# Designing a nanobody against a DUF6883 domain

This site asks a binder to satisfy charged and nonpolar groups that lie close together. On the target, a DUF6883 domain-containing protein from Opitutae, loops offer methionine, proline and leucine, a helix presents lysine and arginine, and strands mix hydrophobic side chains with both kinds of charge. All structures and outcomes below are computed by modelling, not measured.

Target: MELPSKENCYVDERKVTDYLLNTSQMPAAAKARFFISCGFTLDEWPELARALKAHGQTQCVVGTTESAYGAKYEIEGPLKCPDSRSPVVRSVWQIDKDELAPRLITAYPVLK

Starting nanobody: EVQLVESGGGLVQAGGSLRLFCAASGFTVEEYDMAWLRQAPGKRREWVALIDRVGEIDYADSVKDRFTISRDNAKNTVSLQMNSLKPEDTAIYFCARLEFDEVDLWGQGTQVTVSS

The two are predicted to dock like this:
Amino acid sequence: MELPSKENCYVDERKVTDYLLNTSQMPAAAKARFFISCGFTLDEWPELARALKAHGQTQCVVGTTESAYGAKYEIEGPLKCPDSRSPVVRSVWQIDKDELAPRLITAYPVLK
Amino acid sequence: EVQLVESGGGLVQAGGSLRLFCAASGFTVEEYDMAWLRQAPGKRREWVALIDRVGEIDYADSVKDRFTISRDNAKNTVSLQMNSLKPEDTAIYFCARLEFDEVDLWGQGTQVTVSS
Repeated sequence: MELPSKENCYVDERKVTDYLLNTSQMPAAAKARFFISCGFTLDEWPELARALKAHGQTQCVVGTTESAYGAKYEIEGPLKCPDSRSPVVRSVWQIDKDELAPRLITAYPVLK
Repeated sequence: EVQLVESGGGLVQAGGSLRLFCAASGFTVEEYDMAWLRQAPGKRREWVALIDRVGEIDYADSVKDRFTISRDNAKNTVSLQMNSLKPEDTAIYFCARLEFDEVDLWGQGTQVTVSS
């Protein structure tokens, strides 16, 4: 199963710069430390945005959640990182009600 | 059937300590990001402490080095040890479960009042 409208998925700049690479903001601070440990940097924030977009476009849906605001899709698989590792990451995307394009909500490592 | 119940709040003098407890039922705390938030009168709820599902911990700057969040998986509880309490720590404290970085379950809250 694939992310619906995966070609149109997008990652907002502020989701990356102010959240996923922000080590001072709960609840995402630990996630930011993880991405930084993989070689992503604030100065090159588009690298994380592109990696997460590619993750949403190429990896498999492992879960869905529906609500009054739309549907959330959990995508899980290897994330290509600047340090040459490919850790397993779950990215979460939302298609808002009456919208077509999935937008990134969050992402984090899967450590089981 | 899924709920969080806080306890341990009360009145304490400045410089004192309290330990808050959050008992979870209907789910396993180890599988979720868990947090404490607080709300002082007339203010917005603010993050206090968070322990994520892989054990990483974060604190608000205002409580760092004074508060300690911990998880007891055998008892299915999350605790907040609060030391060196200040009047500014007076608030209703809420236990929270997160999914997708959003709170999806709140406790009822427990009042902490710190007198000078």

Numbering runs sequentially along each chain, without an antibody scheme. Every substitution is in the binder, and each variant is compared with the baseline, the best design so far.

Initially, the binder's Trp47, Leu50 and Leu98 rest on the target's Pro27, and Val54 on its Leu111. The binder's Asp33 and Asp101 pair with target Lys31, and Glu56 and Asp58 with target Arg33. Phe100 of CDR3 lies against the target's strands.

1. Here Asp58Pro/Asp101Gly is examined. Predicted binding is greatly diminished. Asp58 in CDR2 and Asp101 in CDR3 supply salt bridges to the target's Arg33 and Lys31, and Asp101 also hydrogen-bonds to target Tyr19 and Thr106. Neither replacement can do this, and the model finds no reliable binding arrangement.

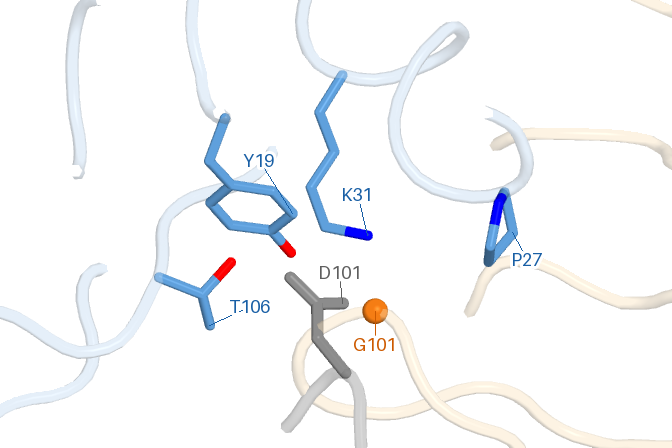
Asp101Gly near target Tyr19, Pro27, Lys31 and Thr106, with the old side chain gray, the new orange and target residues blue. In every panel, a dashed line is a polar contact in that particular model; some don't hold up in repeat predictions, and the text doesn't count them.

2. The modelled interface after Asp33Pro/Asp58Gly is plausibly far less stable. CDR1 gives up its salt bridge to target Lys31, CDR2 gives up one to target Arg33, and no convincing complex emerges. Proline and glycine may also disturb the loop backbones.

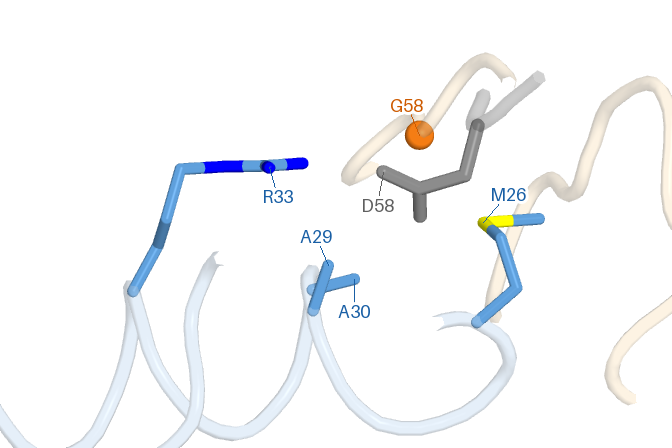
Asp58Gly beside target Met26, Ala29, Ala30 and Arg33.

3. Introduce Asp33Glu/Asp58Ser and what you get is a predicted improvement in binding. The longer Glu33 keeps the salt bridge to target Lys31. Ser58 still touches target Met26 and hydrogen-bonds to Arg33, so a charge at 58 seems dispensable. The binder's Ile57 gains a backbone hydrogen bond to that arginine, and Phe100 reaches target Thr65. This pair becomes the baseline.

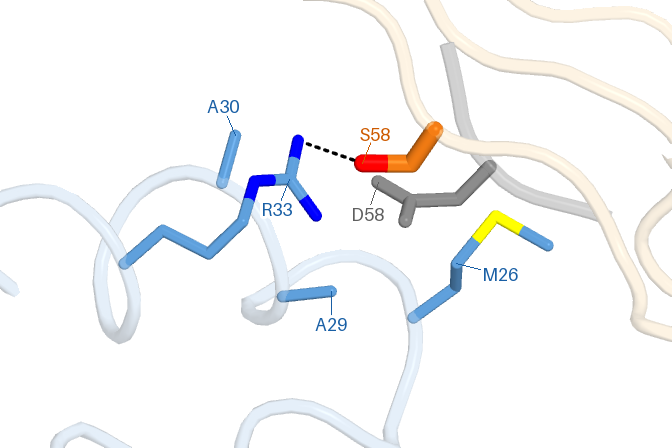
Asp58Ser beside target Met26, Ala29, Ala30 and Arg33.

4. Taken together, Leu98Val/Glu99Leu appears to disfavor binding in the model. In CDR3, the shorter Val98 no longer reaches target Pro27, and Phe100 loses target Thr65. Position 99 has no stable contact before or after. Lost packing may contribute, though neither substitution is isolated.

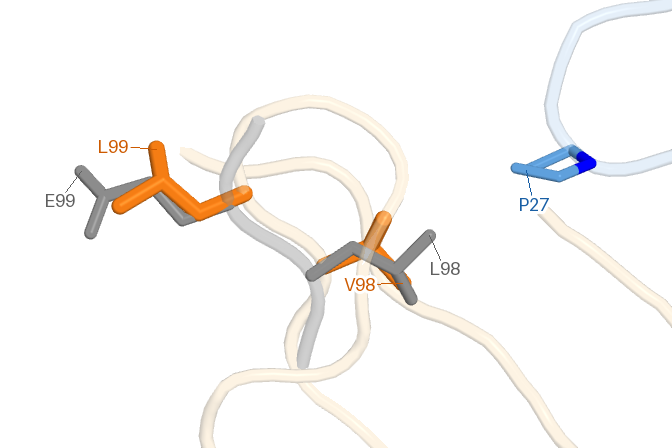
Leu98Val/Glu99Leu with target Pro27.

5. Here Leu98Val/Phe100His is examined. Computed binding is diminished. Val98 again falls short of target Pro27. His100 keeps phenylalanine's contacts with target Lys72, Glu74 and Val92 and adds a hydrogen bond to Glu74, but misses Thr65. The binder's Glu99 now lies near Glu74, where the two acids may repel.

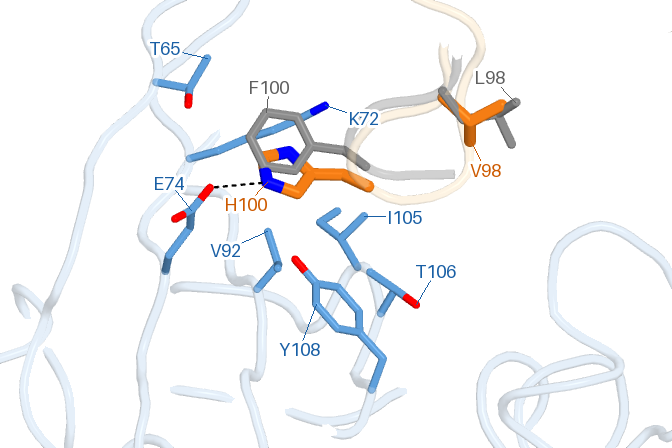
Phe100His/Leu98Val with target residues including Thr65, Lys72, Glu74 and Val92.

6. The predicted interface after Ser58Asn is plausibly less stable. Asparagine, like serine, touches target Met26 and hydrogen-bonds to Arg33, so the local contacts do not explain the decline. Elsewhere, the binder's Phe100 loses target Thr65, perhaps reflecting a small shift in the fit.

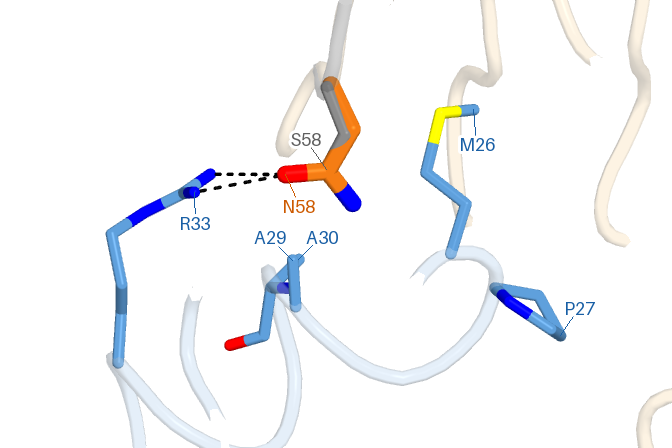
Ser58Asn near target Met26, Pro27 and Arg33.

7. Introduce Leu50Gly/Val54Leu/Phe100Tyr/Asp101Phe and you get a steep decline in predicted binding. Glycine removes the side chain that Leu50 lays on target Pro27, and Phe101 cannot form aspartate's salt bridge or hydrogen bonds. The other two substitutions are chemically milder, but with no dependable placement of the binder, their effects cannot be separated.

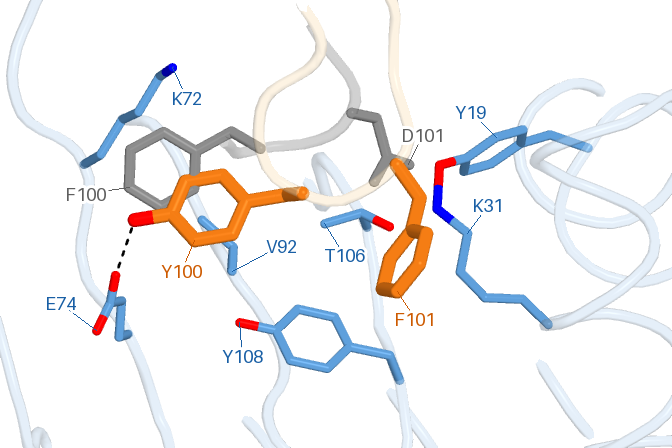
Phe100Tyr/Asp101Phe near target Tyr19, Lys31, Lys72, Glu74 and Thr106.

8. Taken on its own, Phe100His appears to disfavor modelled binding. Histidine hydrogen-bonds to target Glu74 and still touches Val92, but gives up Thr65 and Lys72, while the binder's Glu99 again approaches Glu74. The new bond apparently does not repay the lost packing and possible repulsion.

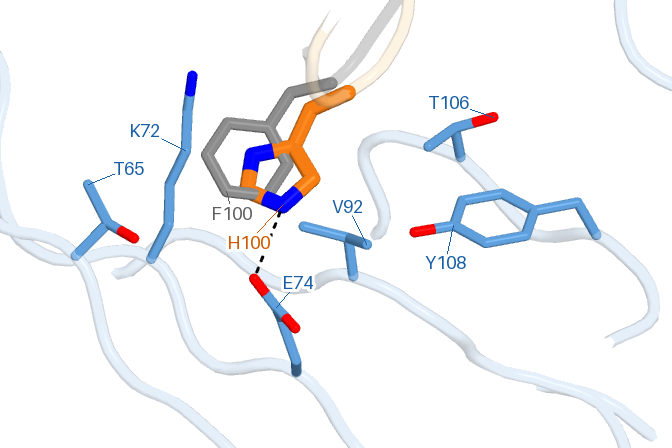
Phe100His among target Thr65, Lys72, Glu74 and Val92.

9. Here Val29Ile is examined. Predicted binding is essentially unaffected. Neither side chain at this CDR1 position holds a contact with the target, so the extra carbon has little to act on. The baseline keeps valine.

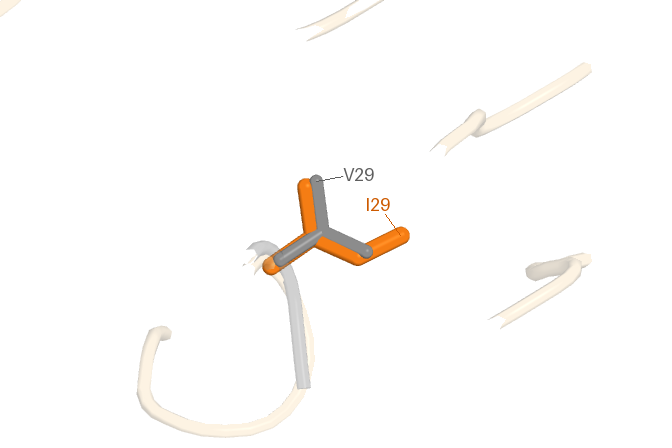
Val29Ile, with no target residue close enough to draw.

10. The computed interface after Val54Ile/Ile57Lys/Ser58Tyr/Leu98Asp is plausibly much less stable. The binder has no credible docking position. Lys57 would bring positive charge toward target Arg33, Tyr58 adds bulk by target Met26, and Asp98 puts a charge where leucine covers target Pro27. Any could contribute, as could reshaping the contact between position 54 and target Leu111.

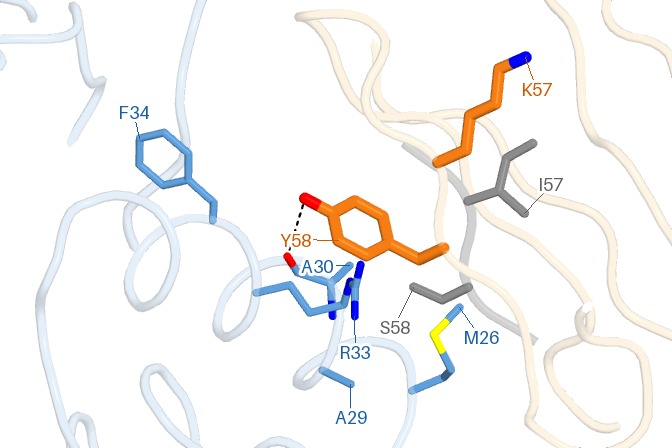
Ser58Tyr/Ile57Lys near target Met26, Ala30, Arg33 and Phe34.

11. Introduce Arg53Pro/Phe100Tyr and the result is a large predicted decline in binding. Arg53 in CDR2 lies against target Tyr108, albeit near the like-charged Arg90; proline makes no lasting contact and may distort the loop. Tyr100 hydrogen-bonds to target Glu74 but loses Thr65, as histidine does. Either substitution could be costly.

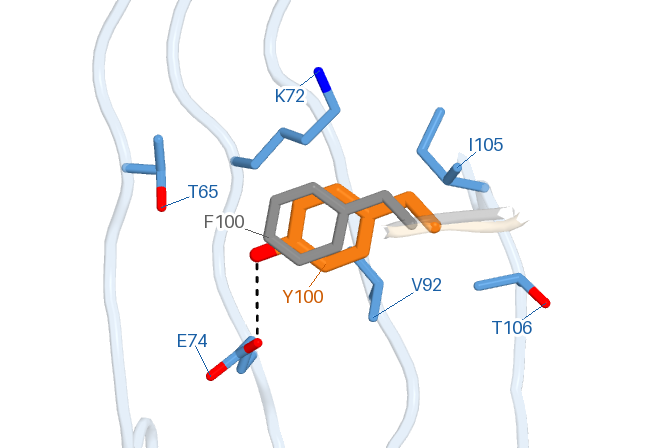
Phe100Tyr among target Thr65, Lys72, Glu74 and Val92.

12. Taken as a pair, Phe100Glu/Asp101Met appears to disfavor predicted binding strongly. The model cannot settle on a complex. Met101 lacks the carboxylate that engages target Lys31, Tyr19 and Thr106. An acid one position earlier evidently does not compensate, and Glu100 may itself be repelled by target Glu74.

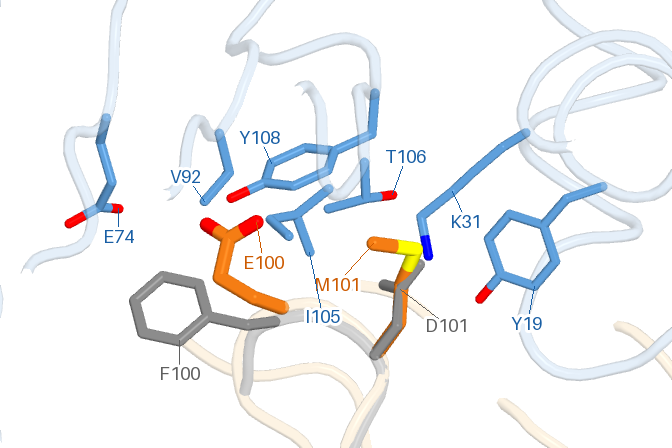
Asp101Met/Phe100Glu laid onto the baseline's pose, near target Tyr19, Lys31, Glu74 and Thr106.

13. Here Leu50Met/Ile57Trp/Ser58Arg/Asp101Glu is examined. Expected binding is sharply diminished, and the binder's placement becomes uncertain. Met50 alters the packing on target Pro27, while Trp57 and Arg58 bring bulk and positive charge toward target Arg33. Glu101 keeps its charge but may be too long for aspartate's hydrogen bonds. No single cause can be assigned.

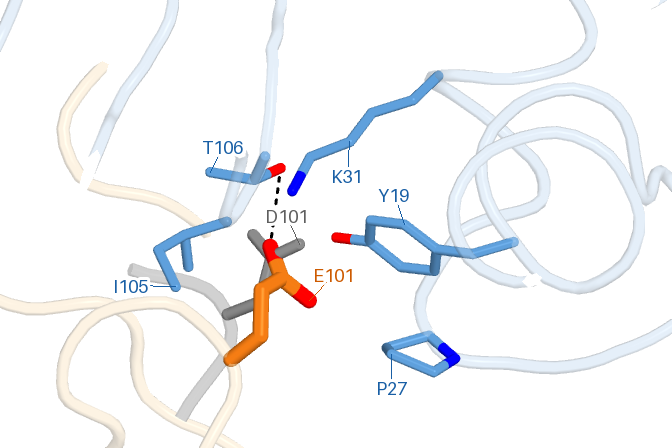
Asp101Glu near target Tyr19, Pro27, Lys31 and Thr106.

14. The modelled interface after Val29Ile/Val54Leu/Leu98Val/Phe100Asp is plausibly more stable. Where Val54 touches only target Leu111, Leu54 spans Pro109 through Lys112. Asp100 trades aromatic packing for a salt bridge to target Lys72 and touches Val92 and Thr106. Ile29 stays clear of the target, and Val98 only grazes its Pro27.

There are apparent costs: the binder's Asp101 loses target Tyr19 and its packing on Thr106, and Glu99 sits near target Glu74. Leu54 and Asp100 are the likeliest sources of the gain, but neither is isolated. All four substitutions carry forward.

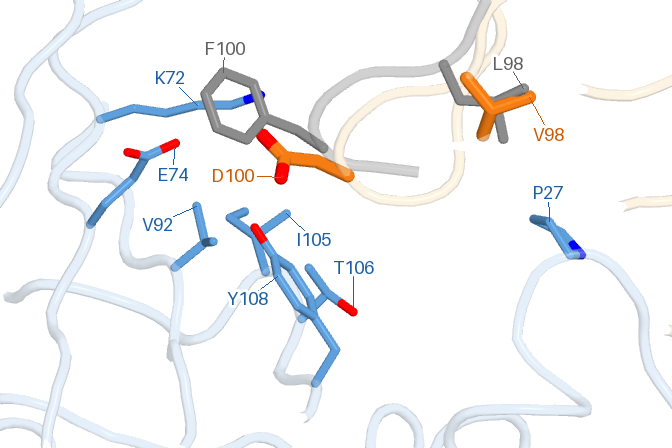
Phe100Asp/Leu98Val with target Pro27, Lys72, Glu74, Val92 and Thr106.

15. Introduce Glu99Leu and what you get is an improvement in computed binding. Leucine makes no persistent contact, so the benefit probably comes from removing an acid near target Glu74. Variant 4 includes the same substitution, but on a baseline without that close approach, which may be why no benefit shows there. Leu99 joins the baseline.

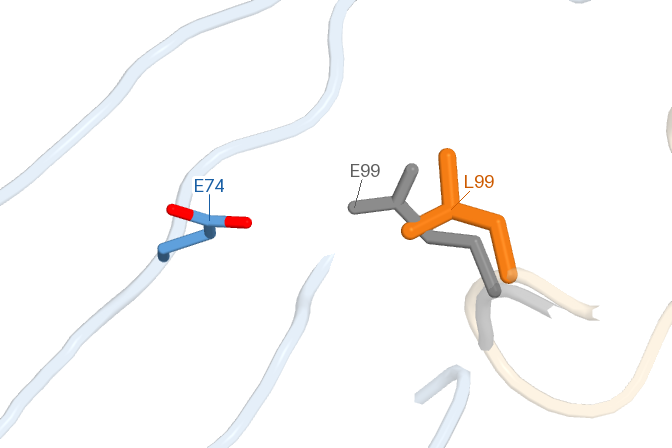
Glu99Leu with target Glu74.

16. Taken together, Ile57Trp/Ser58Trp appears to disfavor binding heavily in the prediction. Trp58 extends serine's contact with target Met26 to Ala29 and Arg33, and the binder's Leu50 also reaches Met26. However, position 57 loses its backbone hydrogen bond to Arg33 and now only brushes it. The large rings may displace CDR2 despite the added packing.

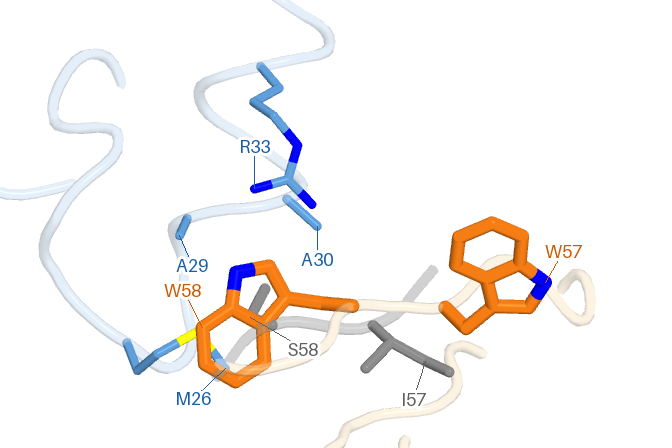
Ser58Trp/Ile57Trp beside target Met26, Ala29, Ala30 and Arg33.

17. Here Tyr59Ser/Asp100Met is examined. Modelled binding is diminished. Position 59 only skims target Met26 with either side chain. Met100 lies against target Lys72, Glu74 and Val92, avoiding aspartate's like-charge approach to Glu74 but forfeiting the Lys72 salt bridge. That loss plausibly outweighs new hydrogen bonds from the binder's Ser58 to the target's Ala30 backbone and from Asp101 to target Tyr19, though Ser59 may share responsibility.

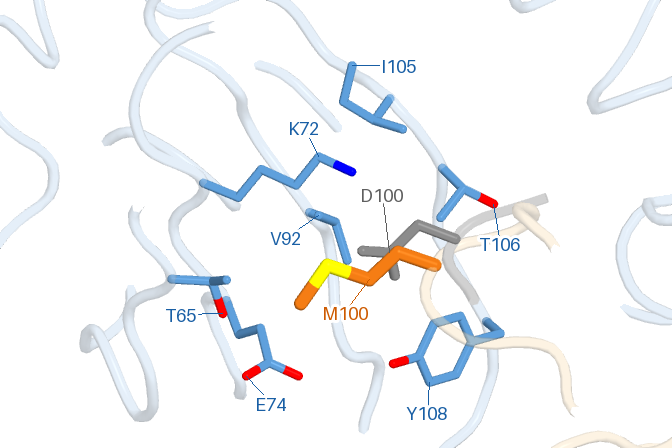
Asp100Met among target Lys72, Glu74, Val92 and Thr106.

The best design overall is variant 15, carrying Val29Ile/Asp33Glu/Val54Leu/Asp58Ser/Leu98Val/Glu99Leu/Phe100Asp. It is predicted to bind far better than the starting nanobody, with a confidently modelled interface.

Final nanobody: EVQLVESGGGLVQAGGSLRLFCAASGFTIEEYEMAWLRQAPGKRREWVALIDRLGEISYADSVKDRFTISRDNAKNTVSLQMNSLKPEDTAIYFCARVLDDEVDLWGQGTQVTVSS

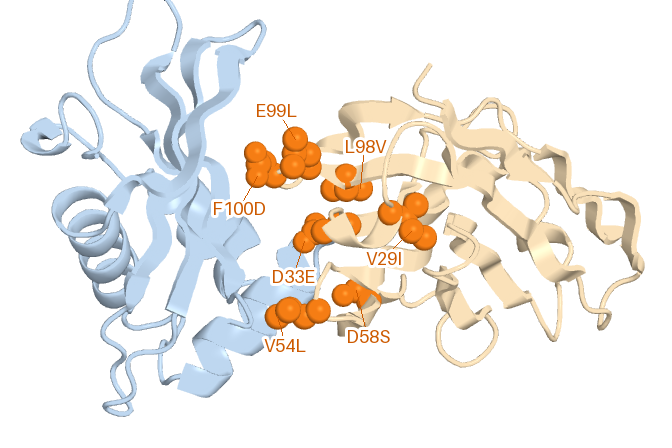
The whole final complex, with the target pale blue, the binder pale orange and side chains that differ from the start as orange spheres.

The predictions favor acids placed against the target's lysines: binder Glu33 and Asp101 at Lys31, and Asp100 at Lys72. Asp101 also hydrogen-bonds to target Thr106, and every variant replacing it fares far worse, although always alongside other substitutions. Nonpolar side chains suit the target's loops, with binder Trp47 on Met26 and Pro27, Leu50 on Pro27, and Leu54 on Pro109 and Leu111. The binder's Arg53 adds packing and a hydrogen bond at target Tyr108.

The predictions also favor a small serine at binder position 58, an intact backbone hydrogen bond from Ile57 to target Arg33, and an uncharged residue at 99 when it lies near target Glu74. They argue against bulk or positive charge at 57 and 58, proline or glycine at contacting loop positions, and giving up packing at 100 merely for a hydrogen bond to Glu74.